The starting design was a 68-residue minibinder that sat with its β-strands against the CheX-like chemotaxis phosphatase domain of a Caballeronia protein. All structures and binding outcomes described here were computed rather than measured.

Target sequence: MITEDATRSIEQIFEQAAGSRLCPRGYAAVEVTQIDMARHREMLQPHALVLTISSLTFRLLFVLHYADDEATRACYLGTDRDQPLSDVLMELVNLCCGSMNQQLVVHFPDLGMSTPYALSSRCIDFIGELKPDHVWAYELRAGEAARLGVTLCVCAKAAVDFTAGDMAEQGEGELELF

Starting binder sequence: MKVILNVFIGDELFTVEVEVDDDEETVEIEFEVEGNKFSVEVNLEEYFSDALVKSGDVEALVLIRVED

In silico complex, binder last:
């Protein structure tokens, strides 16, 4: 129950938000690449941070996959090596999903956002039990050193049909001449 | 009406289906998975919601779906 226009719009919204909000300090952006699920599972990092964006009629599940390894820690903690990596990434997931929510709420004003919750990345082995209308997989790269994964999953009770950018550009980009 | 609970514990998923009376806006659902007893409050006017629940030292993410 999701249209091709809505599918592309969610991809645009996520890719824009992730490129800026999941970016480590000192980087201009992360490289965001949509991949197929088979490759995603092959490359799956072990830890997951899960957040939902829900309306009365659909749920968008956001799952960040990461490894608590030296490359990821160096990239996302920088000089603040005493801070838990999971806390830093939870904050970035909040910011990323918050940015997505701001663009989605223009079209779905009843949206709410959960807080992040930690799971094993093997949770995506069971994603079919949620009866999703669409599932996306992404790889995020900060240079050669750090790699994150993202799984997006949409479940819809009613038809999800919208086009990103039209409403946001009308509401955000207006600088009126005085 | 029916409430579907998708209960994530660690790296496992358990699905619980509960028939509920739609006379009230919210219902409290008690359920047990893997010997853990949980309770979740569900707003029956929301088709999709979620909750974090605990039983002792076990935490679970519950994804909630309401079906007519």
């Amino acid at each position: 129950m999701i249209t091709e226009d809505a599918t592309r719009s969610i991809e645009q919204i996520f890719e824009q938000a992730a490129g800026s909000r999941l970016c480590p300090r000192g980087y201009a952006a992360v490289e965001v690449t949509q991949i197929d699920m088979a490759r995603h599972r092959e490359m799956l990092q072990p830890h997951a941070l899960v957040l939902t964006i829900s309306s009365l009629t659909f749920r968008l599940l956001f799952v960040l996959h990461y490894a608590d390894d030296e490359a990821t820690r160096a990239c996302y903690l920088g000089t603040d090596r005493d801070q838990p990596l999971s806390d830093v990434l939870m904050e970035l997931v909040n910011l990323c999903c918050g940015s997505m929510n701001q663009q989605l709420v223009v079209h779905f004003p009843d949206l709410g956002m959960s807080t992040p919750y930690a799971l094993s990345s093997r949770c995506i082995d069971f994603i079919g039990e949620l009866k999703p209308d669409h599932v996306w997989a992404y790889e995020l790269r900060a240079g050669e050193a750090a790699r994150l994964g993202v799984t997006l999953c949409v479940c819809a009770k009613a038809a999800v049909d919208f086009t990103a950018g039209d409403m946001a550009e009308q509401g955000e980009g207006e600088l009126e001449l005085f | 009406m029916k409430v579907i609970l998708n209960v994530f514990i660690g790296d496992e998923l358990f699905t619980v289906e509960v028939e509920v009376d739609d006379d009230e806006e919210t219902v409290e659902i008690e359920f047990e998975v893997e010997g853990n007893k949980f309770s979740v409050e569900v707003n029956l006017e929301e088709y999709f919601s979620d909750a974090l629940v605990k039983s002792g030292d076990v935490e679970a993410l519950v994804l909630i779906r309401v079906e007519d």

The binder's first two strands faced a helical patch, with N6, F8 and L13 covering target L119, C123, F126, E129 and L130, while D11, in the loop between them, formed a salt bridge with target R122. The fifth and sixth strands lay over the target's sheet. There, binder F48 nestled among target T57, F58, R59 and C155 to K157, beside binder Y47, which reached target L56 and K157. The backbones of binder S49 and I64 hydrogen-bonded to target R59, and binder L52, E59 and L61 gathered around target Y117.

The first mutant, E45N with E59V, ranked far lower than the starting design. Binder E45, in a loop, had only grazed target L56, whereas E59 had rested against target Y117 and hydrogen-bonded to it through the backbone. The mutant could not be placed reliably on the target. Its closer contact makes position 59 the likelier cause, though the mutations were not separated.

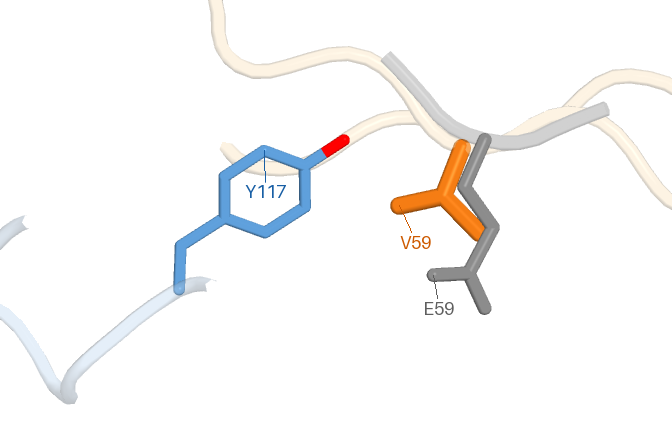
E59V beside target Y117, with the old side chain in gray, the new one in orange and target residues in blue. In every panel, a dashed line is a polar contact in that particular model; the discussion ignores those that don't recur across predictions.

L13F, T15I and L61Y together were predicted to bind more tightly, and became the best design so far. On the second strand, F13 kept the leucine's contacts with target F126 and E129, and I15 settled against E129, which threonine had only brushed. Binder Y61 retained target V50 and Y117 and extended to L119. Binder E59 exchanged its backbone hydrogen bond to Y117 for a side-chain one. The larger side chains plausibly covered more surface, but the credit is shared.

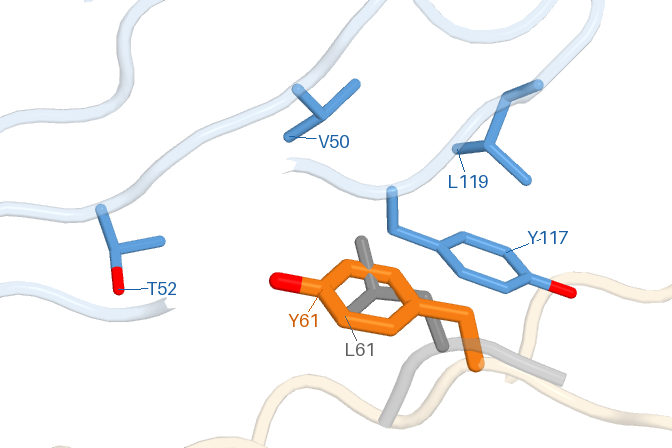
L61Y with target V50, T52, Y117 and L119.

Combining F13L, V18I and E45G was expected to reduce affinity relative to that design. Binder position 18 stayed away from the interface, and position 45 remained at the fringe of target L56. Leucine still met target F126 and E129, although binder Y61 lost touch with target L119. The contacts explain little here, but an aromatic ring may suit F126 better than leucine does.

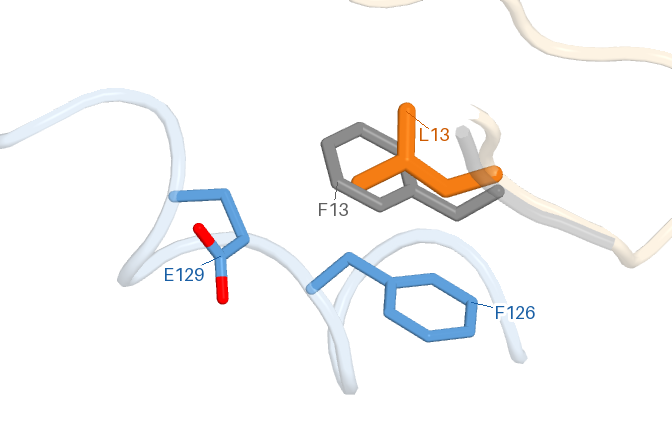
F13L with target F126 and E129.

A mutant carrying N6E, G10E, F13L and I15T ranked far lower. Binder N6 had lain against target L130, and its replacement put a negative charge near target E129, where repulsion would be expected. Both L13 and T15 gave up close contact with E129, while E10 only skimmed target L119 and S120. Binder E59 also lost its hydrogen bond to target Y117, so several changes probably contributed.

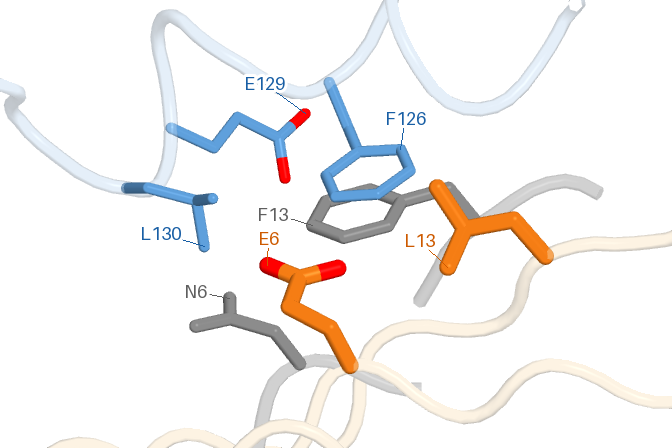
N6E and F13L with target F126, E129 and L130.

D11Y paired with E59V was predicted to be severely damaging. In the best design so far, binder D11 hydrogen-bonded to target S120 and binder E59 to target Y117. Valine has no side-chain group for such a bond, and tyrosine is much bulkier than aspartate. No dependable binding arrangement emerged, as with the earlier mutant containing E59V.

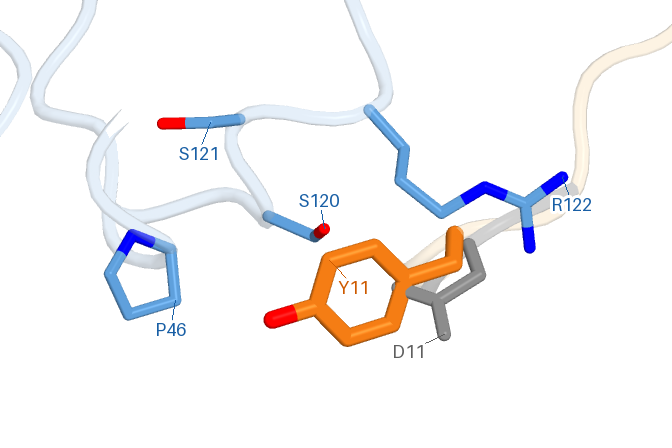
D11Y, overlaid on the earlier design's pose, with target P46, S120, S121 and R122.

With F8V and Y47I, the binder was predicted to bind far more weakly. Binder F8 had covered target L119 and C123, and Y47 had lain against target L56 and K157. Shorter, branched side chains may have left both patches poorly covered, but the model could not settle on a placement, so that remains an inference.

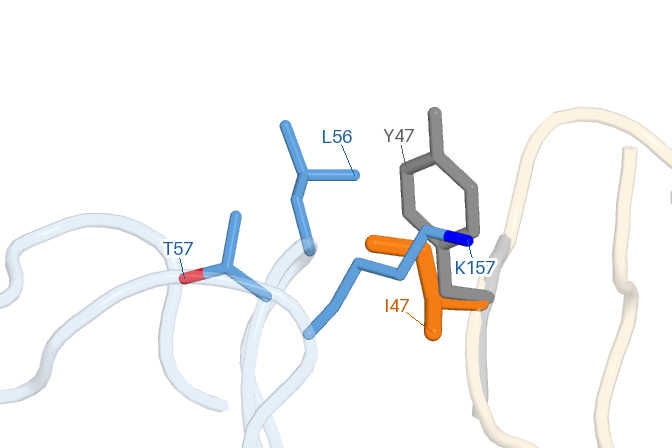
Y47I, overlaid on the earlier design's pose, with target L56, T57 and K157.

The pair F13L and E59Q ranked lower than the best design so far. Leucine preserved the contacts with target F126 and E129, but Q59 no longer engaged target Y117, and binder Y47 drew away from target L56. Glutamine is nearly the same shape as glutamate, which suggests that the charged carboxylate helped hold the tyrosine's hydroxyl. The lost ring at binder position 13 may also have counted.

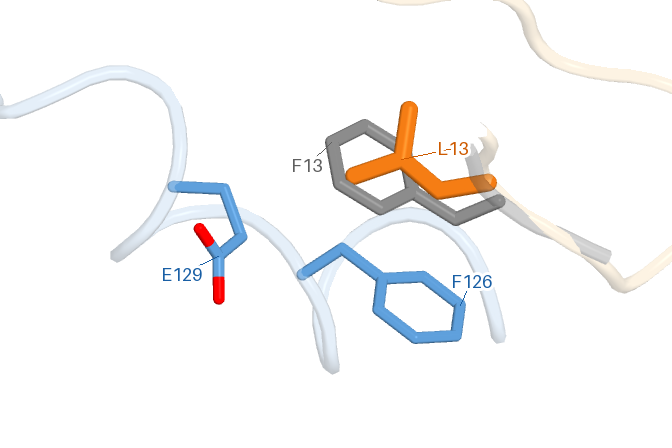
F13L beside target F126 and E129.

G10L, F13L, Y47F and E59D in combination were expected to reduce affinity sharply. Aspartate kept the charge at binder position 59 but lost target Y117, perhaps for lack of reach. Binder F47 lay against target R59 and K157 instead of L56 and K157, and the backbone of binder S49 lost its hydrogen bond to R59. L13 kept only target F126, and L10, like glycine, hardly met target S120.

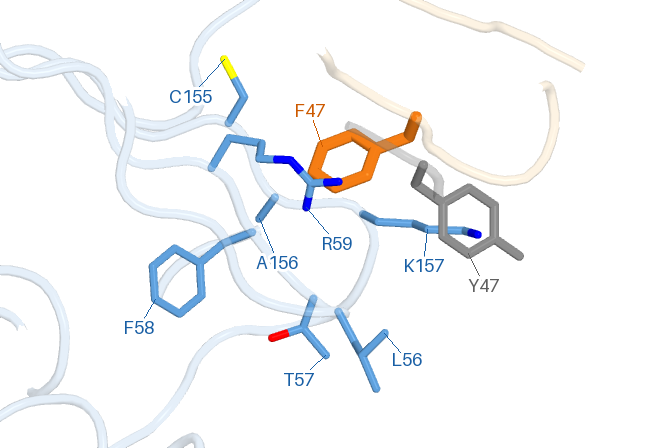
Y47F with target L56, T57, F58, R59, C155, A156 and K157.

The mutant with N6I, D11S, S49D and Y61W ranked far lower. Binder I6 added target F126 to its contact with L130, and W61 touched the same residues as tyrosine had. However, S11 lost the hydrogen bond to target S120, and D49 lost the backbone bond to target R59. The binder shifted, gaining a salt bridge from its E46 to R59 but separating its F13 from target E129 and its Y47 from target L56. The new contacts apparently did not make up for the old ones.

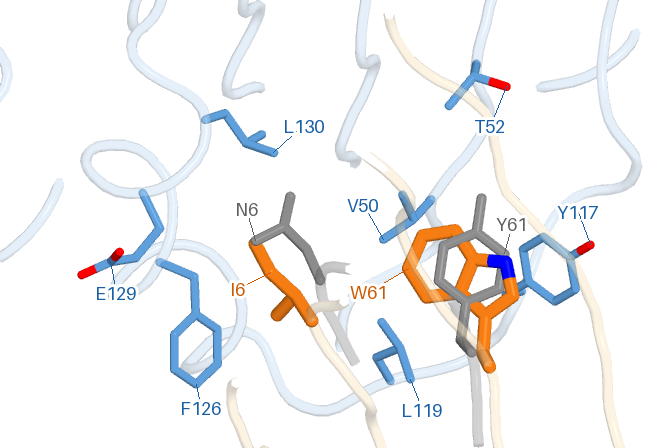
Y61W and N6I with target V50, T52, Y117, L119, F126, E129 and L130.

Introducing N6H and E46L was predicted to be advantageous, and both were carried forward. Binder H6 stayed against target L130 and added a hydrogen bond to the backbone of target E129. A mostly neutral hydrogen-bond donor plausibly suits this spot beside an acidic residue. In the loop, L46 made glancing contact with target L56, which binder Y47 released. Either mutation could have contributed.

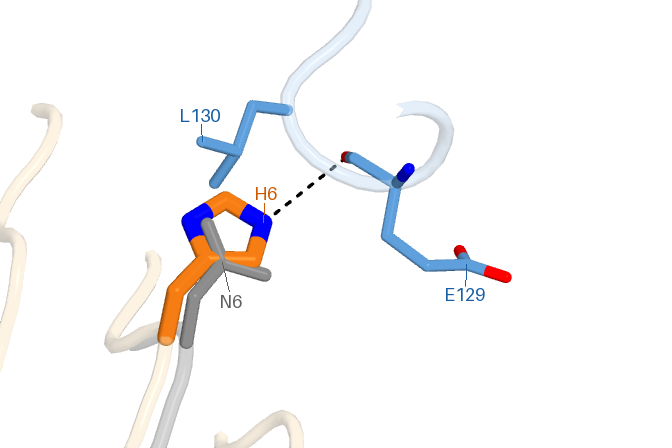
N6H with target E129 and L130.

Y47H and D50E, added to that design, ranked higher and gave a new best design so far. Binder H47 maintained the contact with target K157, so tyrosine was not required there. E50 kept the hydrogen bond to target T52 and, being a carbon longer, also reached target S114. Elsewhere, binder F8 gained target F126 and D11 hydrogen-bonded to target S120, suggesting a slightly different fit beyond the mutated sites.

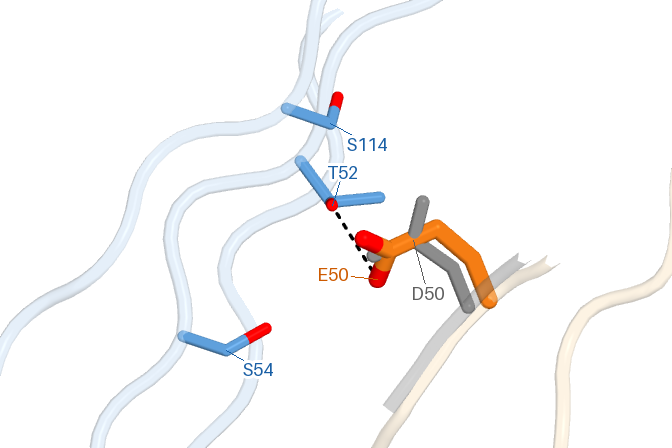
D50E with target T52, S54 and S114.

The combination L46M, F48L and L63M was predicted to bind much more weakly. Binder F48 had spanned target F58, R59, C155 and A156, and leucine kept only F58 and R59. M63 added target L61 to its contacts with R59 and L130, while M46 stayed peripheral. Binder D11 lost its bond to target S120, and binder R65 came near the like-charged target K131. An underfilled pocket at position 48 is a plausible cause, though it was not tested alone.

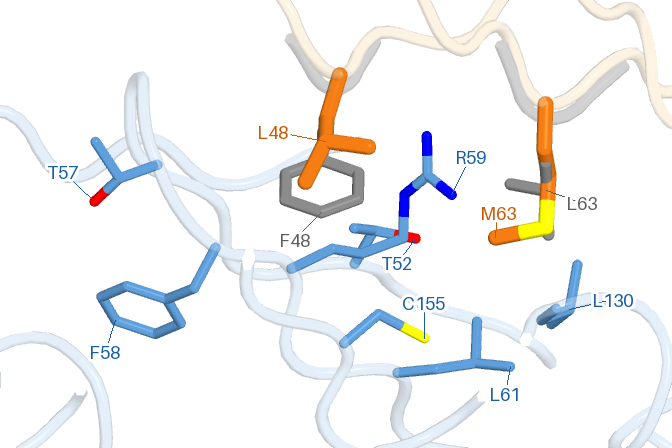
F48L and L63M with target T52, T57, F58, R59, L61, L130 and C155.

Together, F13Y, I15V, L52V and R65D were expected to enhance affinity, and this mutant became the best design so far. Binder R65 had hydrogen-bonded to the backbone of target L130, whereas D65 formed a salt bridge with target R59, an acid plausibly suiting this basic area. Y13 kept a ring against target F126 and E129, and V52 still met target Y117. The gain came even though V15 withdrew from E129 and binder H6 and D11 lost their hydrogen bonds, so those contacts appear dispensable.

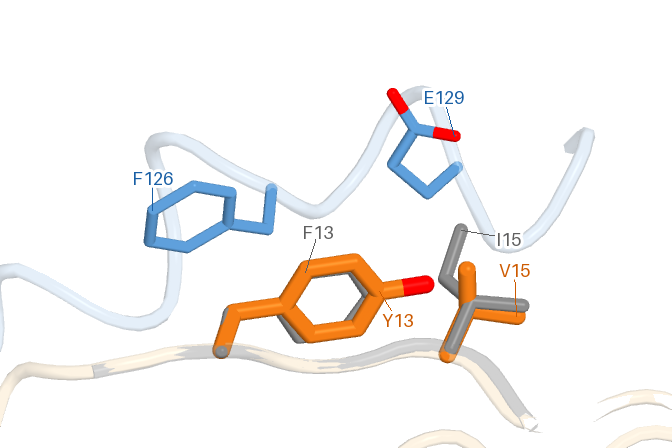
F13Y and I15V with target F126 and E129.

F48V, E50S and V52I produced a mutant that ranked lower. Binder V48 retained target F58, R59 and K157 but lost C155, as leucine had. The short S50 gave up both the hydrogen bond to target T52 and the contact with S114, while I52 stayed against target Y117. A new salt bridge from binder D65 to target K157 and a backbone bond from binder H47 to target L56 seemingly did not compensate.

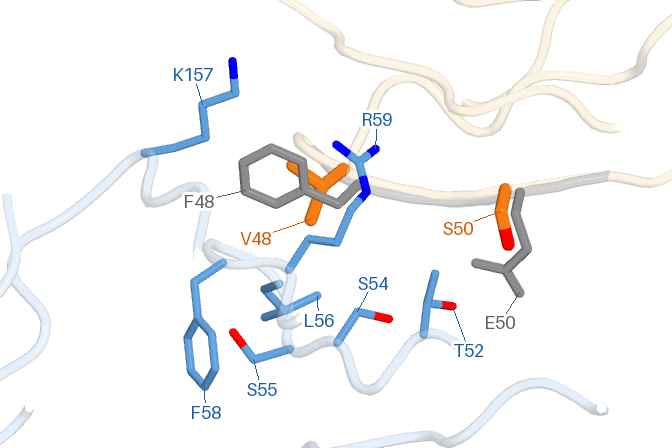
F48V and E50S with target T52, S54, S55, L56, F58, R59 and K157.

S49M with A60D was predicted to be highly damaging. Binder S49 had hydrogen-bonded to target R59 through its backbone, and A60 had sat at the margin of target Y117. The mutant had no trustworthy placement, so the cause is unclear. Added bulk or charge at these small strand residues may have disturbed the binder's sheet or its approach to the target.

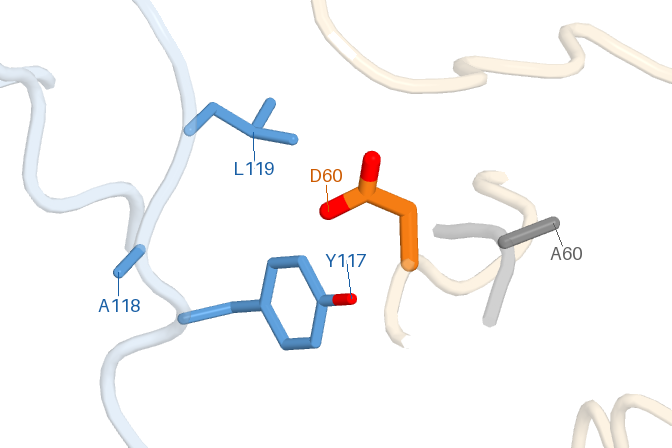
A60D, overlaid on the earlier design's pose, with target Y117, A118 and L119.

A mutant combining F8Q, F48H, E59R and L63M ranked far lower. It put more polar side chains where binder F8 had covered target L119 and C123 and where F48 had filled the pocket by target F58 and C155. It also reversed the charge facing target Y117 and replaced the leucine lying against target R59 and L130. The prediction yielded no convincing complex, and no single mutation can be blamed.

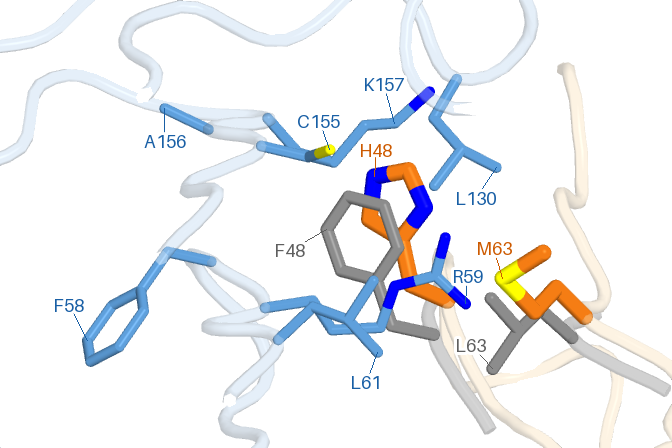
F48H and L63M with target F58, R59, L61, L130, C155, A156 and K157.

The best design overall was the mutant that introduced F13Y, I15V, L52V and R65D. It ranked far higher than the start, with a confidently predicted interface, and differed from it by N6H, L13Y, T15V, E46L, Y47H, D50E, L52V, L61Y and R65D.

Final binder sequence: MKVILHVFIGDEYFVVEVEVDDDEETVEIEFEVEGNKFSVEVNLELHFSEAVVKSGDVEAYVLIDVED

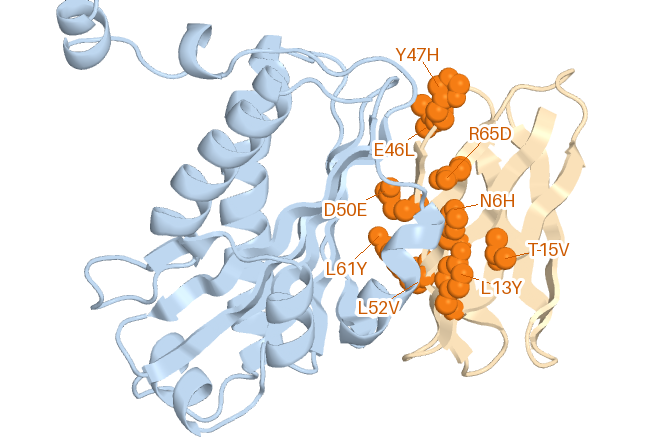
The whole final complex, with the target in pale blue, the binder in pale orange and side chains that differ from the start as orange spheres.

For this target, the predictions favor aromatic coverage of both the helical patch and the sheet. That means phenylalanine at binder position 8 over target L119 and C123, phenylalanine or tyrosine at 13 against target F126, phenylalanine at 48 by target F58 and C155, and tyrosine at 61 across target V50, Y117 and L119. They also favor well-placed polar groups: glutamate at binder position 59 for target Y117, glutamate at 50 for target T52, aspartate at 65 for target R59, and histidine at 6 beside target L130. The leading designs all kept binder D11, L63 and the small S49, whose backbone helped hold target R59.

The predictions argue against shrinking the aromatic side chains at binder positions 8, 13 and 48, replacing E59 even conservatively, placing an acid at 6 near target E129, or enlarging S49 and A60. Binder positions 15, 46, 47 and 52 appeared more forgiving. Because every mutant carried several mutations, these preferences rest on combinations and recurring patterns, and none was established for a single mutation alone.